# An antibody Fv against the molybdopterin synthase sulfur carrier subunit

An arginine stands out on a strand of the bacterial molybdopterin synthase sulfur carrier subunit, offering a positive charge, hydrogen-bond donors and a long aliphatic stem. Beside it lie other charged residues and a hydrophobic patch with exposed phenylalanines.

Target sequence: MRIEIKCFATLAHYAPAEGVLDVEEGTRVEEVIALLQIPADEVKIRFINGVHVQPEAVLSSGDRLGLFPAVGGG

Starting Fv: VH: QVQLVESGGGVVKPGGSLRVSCVVSGFTISNTLMHWVRQAPGKGLEWVSSILVVDGDTNYAESVKGRFTISRDNAKNSLYLQMNSLRAEDTAVYYCARNIFMAGKEITDNPWGQGTLVTVSS VL: QAVVTQPPSVSGAPGQRVIISCTGSGSNVGALDDVHWYQQLPGTAPKLLIYGNNKRLSGVPDRFSGSKSGTSASLAITGLQAEDEADYYCQSDDNNMRLVFGGGTKLTVL

Co-folded model of the target and the binder:
Amino acid sequence: MRIEIKCFATLAHYAPAEGVLDVEEGTRVEEVIALLQIPADEVKIRFINGVHVQPEAVLSSGDRLGLFPAVGGG
Amino acid sequence: QVQLVESGGGVVKPGGSLRVSCVVSGFTISNTLMHWVRQAPGKGLEWVSSILVVDGDTNYAESVKGRFTISRDNAKNSLYLQMNSLRAEDTAVYYCARNIFMAGKEITDNPWGQGTLVTVSS
Amino acid sequence: QAVVTQPPSVSGAPGQRVIISCTGSGSNVGALDDVHWYQQLPGTAPKLLIYGNNKRLSGVPDRFSGSKSGTSASLAITGLQAEDEADYYCQSDDNNMRLVFGGGTKLTVL
């Protein structure tokens, strides 16, 4: 299945260049974070389709995943 | 169903201060990324400031850094922009906006309010 | 810093097709992420037309369409009507919670 992903602030360099990722059905947010090689403690906030979620949340095809770090210097 | 209503605009002298507000209905701002955008008369759209409401992380355009402060009140579902040390070039309509990526898989409503006019004039 | 560039004006006759371009630039700009398009009629607030490169907001006529390839995006308007005369803005995000607007394109219907 294909999802859209956006990594914000200090996480930006982990994101795929086209902002899309192909994953298996039933993949969890925490598994995407690991797949992108983002240290789990660098991700503080996760959103699916504008809804704040926990790392265990399951993704569906076409979902928009947003990843935000701990409060950074803005 | 989604509404963003800006208010608090008016006429103020250079060096003065003003706070504009945005009351939101149809979604909870605490879960999203919010923006202020302005448009000077006869000019284009200019990003001013953003806040990731859940943790309070902010960013500002260089032209307003140190003078403007974005904030929120989650209980009132409201966004604010405190504007200090105002200059003539700050004269603009100020719009409150929801981030489009954060608004969901499908968007059915305009993510912008109608704007509030701030005039900085001697 | 990310920059997006639009032509300052375009024109077309009623019934024609016009294209408004939006081109990303800057030494550290990746490919344009999602591009959104706004219509601004004189004296009014901007109105979202196209989001996520090619998705129409509910109620927007299908003669408006968006596309993106690499660092370039386009808004196409077919069957031009007098009421389409407006300013059009493209917008992209950068990853620092910033919105990046093009300078706007004035569409004139001749």

Numbering runs sequentially along each chain, without an antibody numbering scheme. Binder residues carry VH or VL, and residues without a chain label belong to the target. All structures and effects on binding come from computational prediction, and none is measured.

In the starting design, CDR-H3 spans the site, with VH F101 against that arginine, R64, and VH M102 against F47 and F68. CDR-H2 covers I45 and F68, while VL forms salt bridges with E4, K6 and R64. Each variant is compared with the reference, the best design up to that point.

## CDR-H3 and CDR-H2 across the target's sheet

VH F101W enlarges a ring that touches I5, K6, R64 and L65 and whose backbone hydrogen-bonds to R64. Binding to the target probably persists unchanged, so the starting design remains the reference. The indole keeps the hydrogen bond and trades I5 for G66. Elsewhere, VH M102 gains a backbone hydrogen bond with G50 and VL K55 loses its salt bridge to E4, changes that may offset each other.

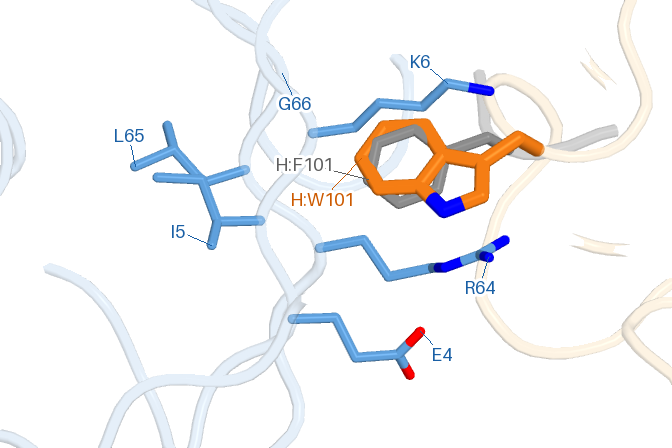
VH F101W near target E4, I5, K6, R64, L65 and G66, with the old side chain gray, the new one orange and target residues blue. Each close-up shows one of several predicted models, with close polar atoms joined by dashes; only those that persist from model to model count as bonds in the text.

VH L52I moves the branch point of a CDR-H2 side chain resting on F68. Against the target, it makes for an essentially unchanged binder in the prediction and is set aside. Isoleucine still meets F68, suggesting that either aliphatic shape can cover the ring.

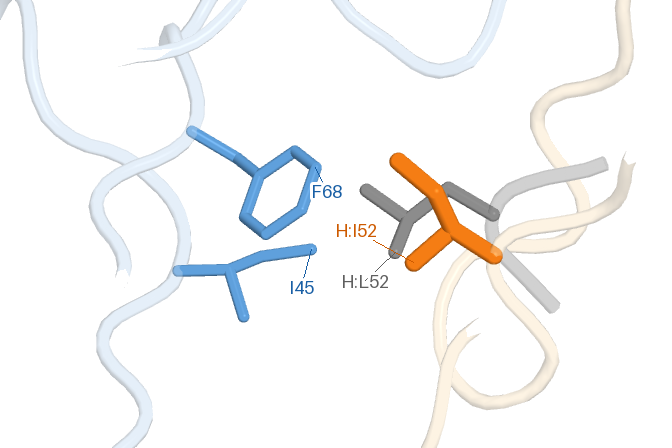
VH L52I beside target I45 and F68.

VH L52F replaces the same leucine over F68 with an aromatic residue. This variant is expected to bind much like the reference, so leucine stays. The ring reaches I45 and F47 as well as F68. The position seems to accept varied hydrophobic shapes without rewarding wider coverage.

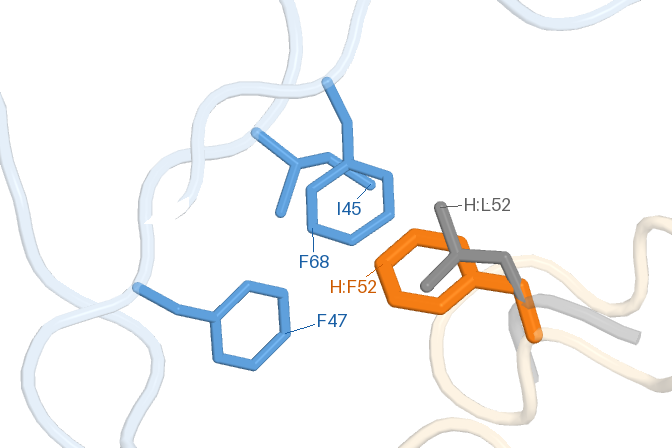
VH L52F with target I45, F47 and F68.

VH G104T adds a branched side chain to a CDR-H3 glycine that only grazes N49 and R64. The computed affinity holds steady, and the substitution is dropped. The backbones of VH T104 and VH A103 now hydrogen-bond to R64, but these bonds bring no evident net benefit.

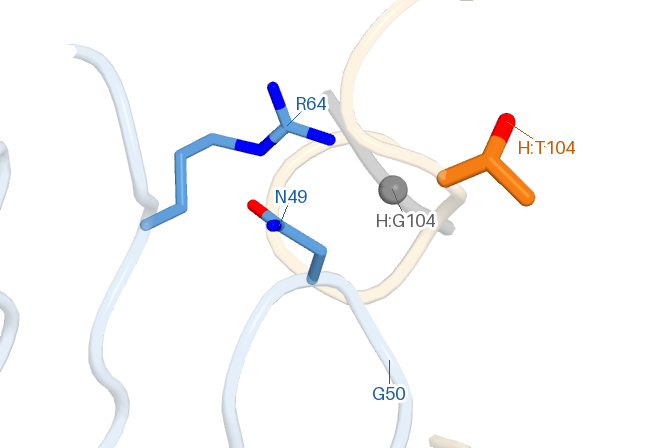
VH G104T near target N49, G50 and R64.

VH D55Y exchanges a CDR-H2 carboxylate lying against I45 for an aromatic ring. The predicted affinity roughly equals that of the reference, which is retained. Tyrosine also touches I45 and finds no new partner, so neither charge nor ring appears decisive here.

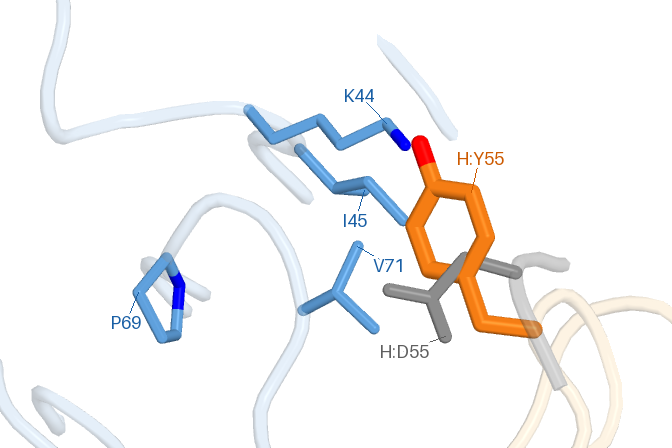
VH D55Y near target K44, I45, P69 and V71.

## F47 and its neighbours

VH M102R introduces a charge where methionine lies against F47 and F68. The substitution is predicted to be strongly affinity-reducing and is discarded. The variant cannot be placed reliably on the target, so its contacts are unknown. A plausible cause is the cost of stripping water from a guanidinium group on a hydrophobic patch.

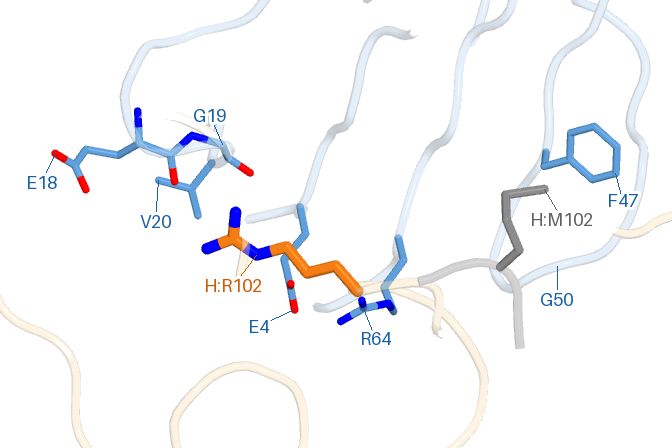
VH M102R laid onto the earlier design's pose, with target E4, E18, G19, V20, F47, G50 and R64.

VH N31P alters a CDR-H1 asparagine that brushes F47, G50 and H52. Binding to the target probably improves, and this variant becomes the reference. Proline itself makes only faint contact with F47 and G50, but VH L52 now reaches F47, VH F101 reaches E4 and VH M102 reaches G50. Because proline restricts the backbone, it may steady CDR-H1 and help the adjacent loops settle.

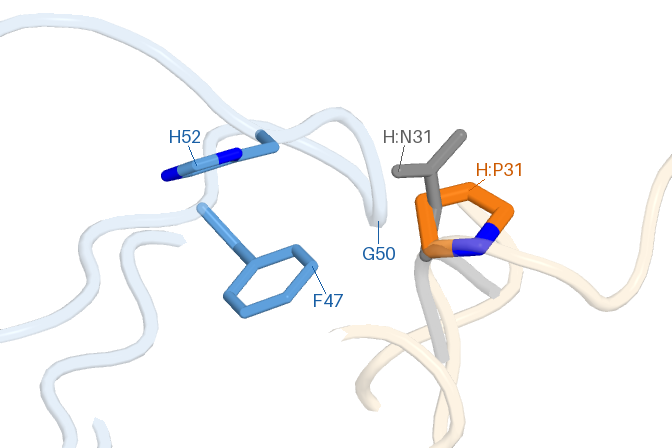
VH N31P beside target F47, G50 and H52.

## The CDR-H3 tip and CDR-H1

VH F101W is now tested alongside VH P31, where the phenylalanine touches E4, I5, K6, R64 and L65. In this setting it makes for a worse binder by prediction, and phenylalanine stays. Tryptophan gives up E4 while gaining G66 and a backbone hydrogen bond to R64. These contacts do not clearly explain the decline. Since the same substitution was neutral earlier, tolerance of the larger ring seems to depend on the surrounding loops.

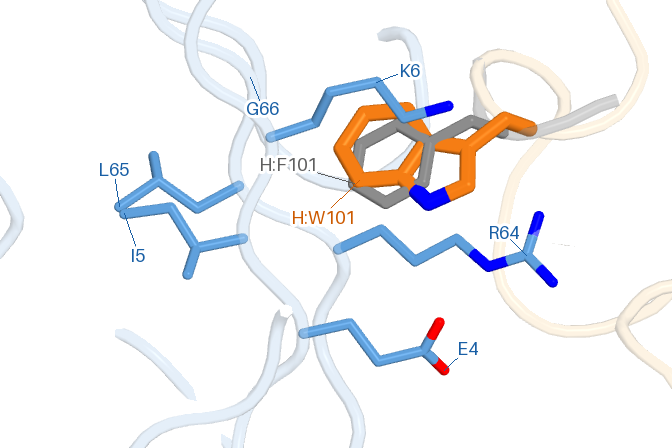
VH F101W in the VH P31 background, with target E4, I5, K6, R64, L65 and G66.

VH M102F puts a ring in place of the methionine contacting F47, G50 and F68. The variant is modelled as binding far more loosely and is not kept. Phenylalanine retains those partners and adds F8, while neighbouring VH F101 loses E4 and I5 and picks up G66. A rigid ring may fit this hydrophobic patch less comfortably than a flexible chain does.

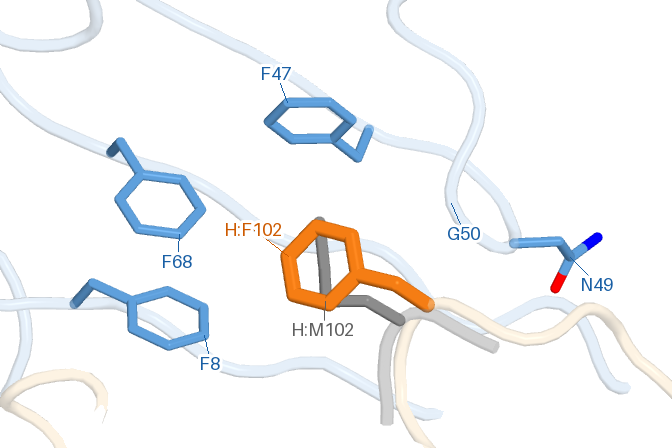
VH M102F among target F8, F47, N49, G50 and F68.

VH P31Y replaces the proline that lightly touches F47 and G50. The predicted affinity declines, so proline is retained. Tyrosine does make firm contact with H52. As both asparagine and tyrosine trail proline, backbone shape probably matters more here than side-chain reach.

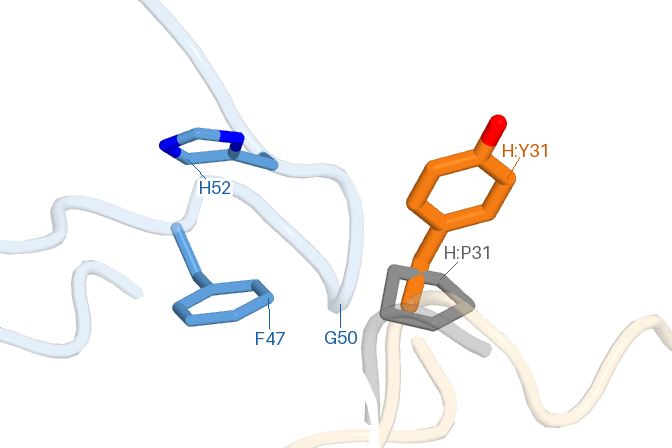
VH P31Y near target F47, G50 and H52.

## The surface around F8

VL N95L changes a CDR-L3 residue that touches A12 and forms a backbone-to-backbone hydrogen bond with A9. The expected affinity is about equal to that of the reference, and asparagine stays. Leucine preserves both interactions, and VL D34 gains a salt bridge with K6. A main-chain bond needs no particular side chain, which may explain the tolerance.

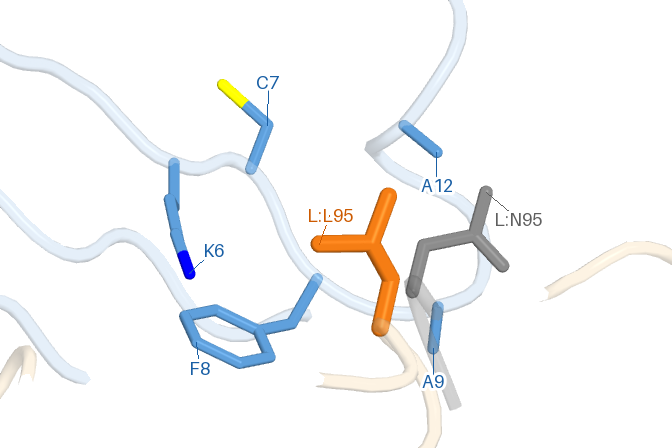
VL N95L with target K6, C7, F8, A9 and A12.

VH F101L shrinks the side chain that spans E4, I5, K6, R64 and L65. The prediction marks it as strongly affinity-reducing, and it is discarded. The binding pose shifts, leaving leucine against F8 and F68, and VH I100 loses its backbone hydrogen bond to R64. A flat ring seems necessary to hold the loop across the strands, where it can lie against the aliphatic stems of K6 and R64.

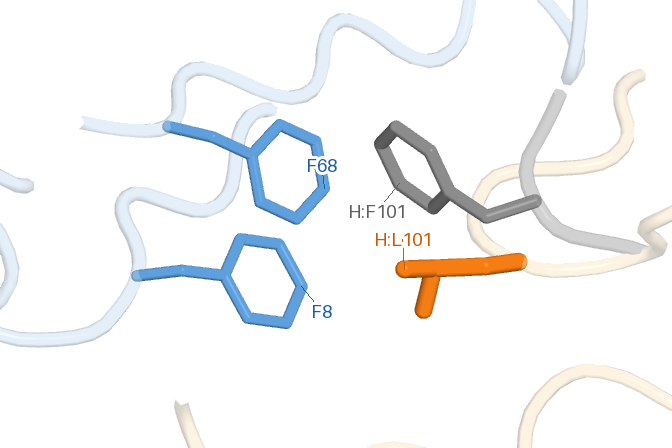
VH F101L with the old binder laid onto the new pose, showing target F8 and F68.

## The I45–F68 patch and the R64 edge

VH V54I lengthens a CDR-H2 side chain touching I45 and F47. Binding to the target probably improves, and the reference now carries VH N31P+V54I. Isoleucine keeps I45 and reaches H52 in place of F47, while VL M97 gains contact with F8. The extra carbon may fill the edge of the patch better while preserving valine's branching.

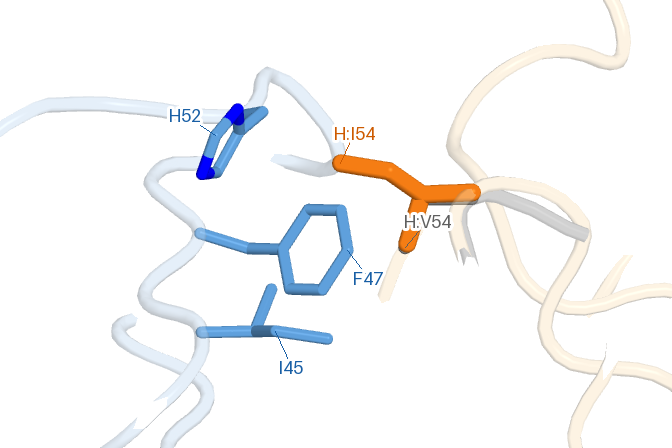
VH V54I with target I45, F47 and H52.

VH M102F is tried with VH I54 present, the methionine still touching F47, G50 and F68. It makes for a far worse predicted binder, and methionine stays. The ring again adds F8, but this time VH I100 loses its backbone hydrogen bond to R64. That fits the idea that a rigid group here strains CDR-H3.

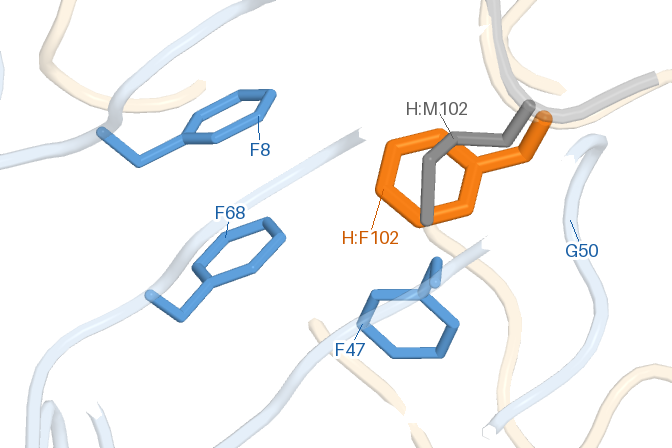
VH M102F in the VH I54 background, with target F8, F47, G50 and F68.

VH G104A adds a methyl group to a glycine whose backbone, in this reference, hydrogen-bonds to R64. The variant is predicted to bind more tightly and becomes the reference. Alanine keeps that bond, VH A103 gains a backbone hydrogen bond to R64, and VH K105 contacts N49. In exchange, VH I100 loses its bond to R64 and VH M102 leaves G50.

Threonine produced similar bonds without a predicted gain, so the bonds alone are an unlikely explanation. Alanine may restrain the loop with less bulk, although the two substitutions were tested in different backgrounds.

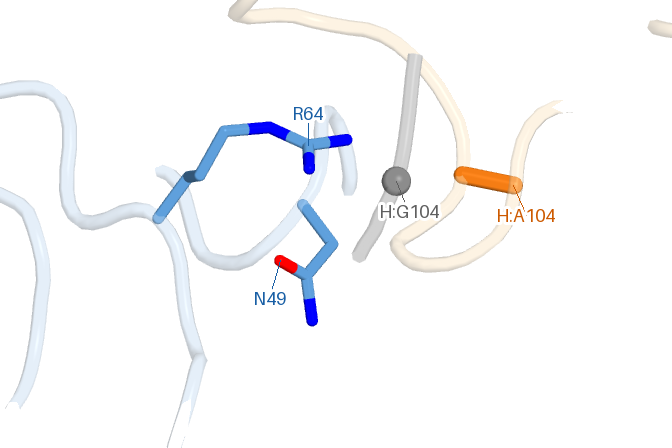
VH G104A beside target N49 and R64.

VH M102F is then tested with VH A104 present, where methionine touches F47 and F68. The computed affinity declines sharply, and the reference stands. The ring adds F8, G50 and a backbone hydrogen bond with G50. VL D93 gains a salt bridge with K6, and VH D55 loses V71. The contacts do not account for so large a drop, though its recurrence across backgrounds points to the ring's shape.

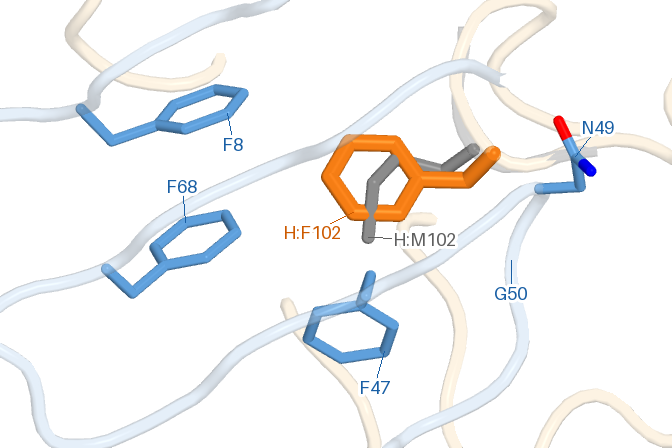
VH M102F in the VH A104 background, with target F8, F47, N49, G50 and F68.

## The resulting complex

The best design overall is VH N31P+V54I+G104A, with VL unchanged. It is predicted to bind far better than the starting Fv, and its interface is modelled with confidence.

Final Fv: VH: QVQLVESGGGVVKPGGSLRVSCVVSGFTISPTLMHWVRQAPGKGLEWVSSILVIDGDTNYAESVKGRFTISRDNAKNSLYLQMNSLRAEDTAVYYCARNIFMAAKEITDNPWGQGTLVTVSS VL: QAVVTQPPSVSGAPGQRVIISCTGSGSNVGALDDVHWYQQLPGTAPKLLIYGNNKRLSGVPDRFSGSKSGTSASLAITGLQAEDEADYYCQSDDNNMRLVFGGGTKLTVL

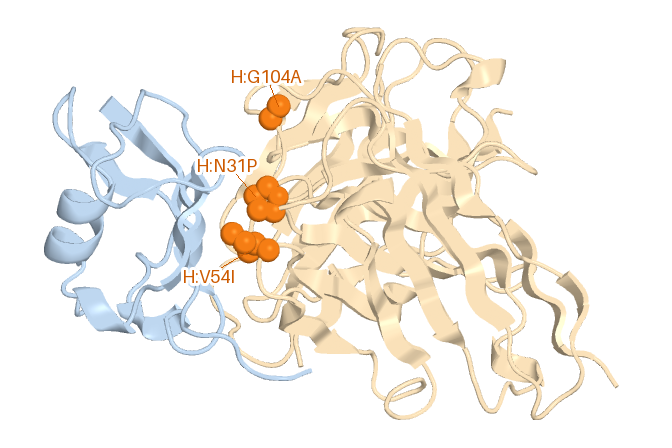
The final complex, with the target pale blue, the binder pale orange and the side chains that differ from the start as orange spheres.

## What the target wants

The predictions favor an interface anchored by VH F101 and VH M102. Phenylalanine suits the stretch formed by E4, I5, K6, R64 and L65, and flexible, uncharged methionine suits F47 and F68. They argue against arginine or phenylalanine at VH 102 and leucine at VH 101, where tryptophan is neutral at best.

Around these anchors, they favor modest changes in shape: proline at VH 31 beside F47 and H52, isoleucine at VH 54 against I45 and H52, and alanine at VH 104, where the CDR-H3 backbone hydrogen-bonds to R64. VH 52 accepts leucine, isoleucine or phenylalanine, and VH 55 and VL 95 tolerate the alternatives tried.

The final model also pairs VH K105 with D63, VL D33 with K6 and VL K55 with E4, and places VL M97 against F8 and F68. VL D34 remains near the like charge of E4. None of these binder positions was varied, so their importance is untested.

Among the positions that were varied, no added aromatic bulk improves predicted binding, even when it touches more of the target.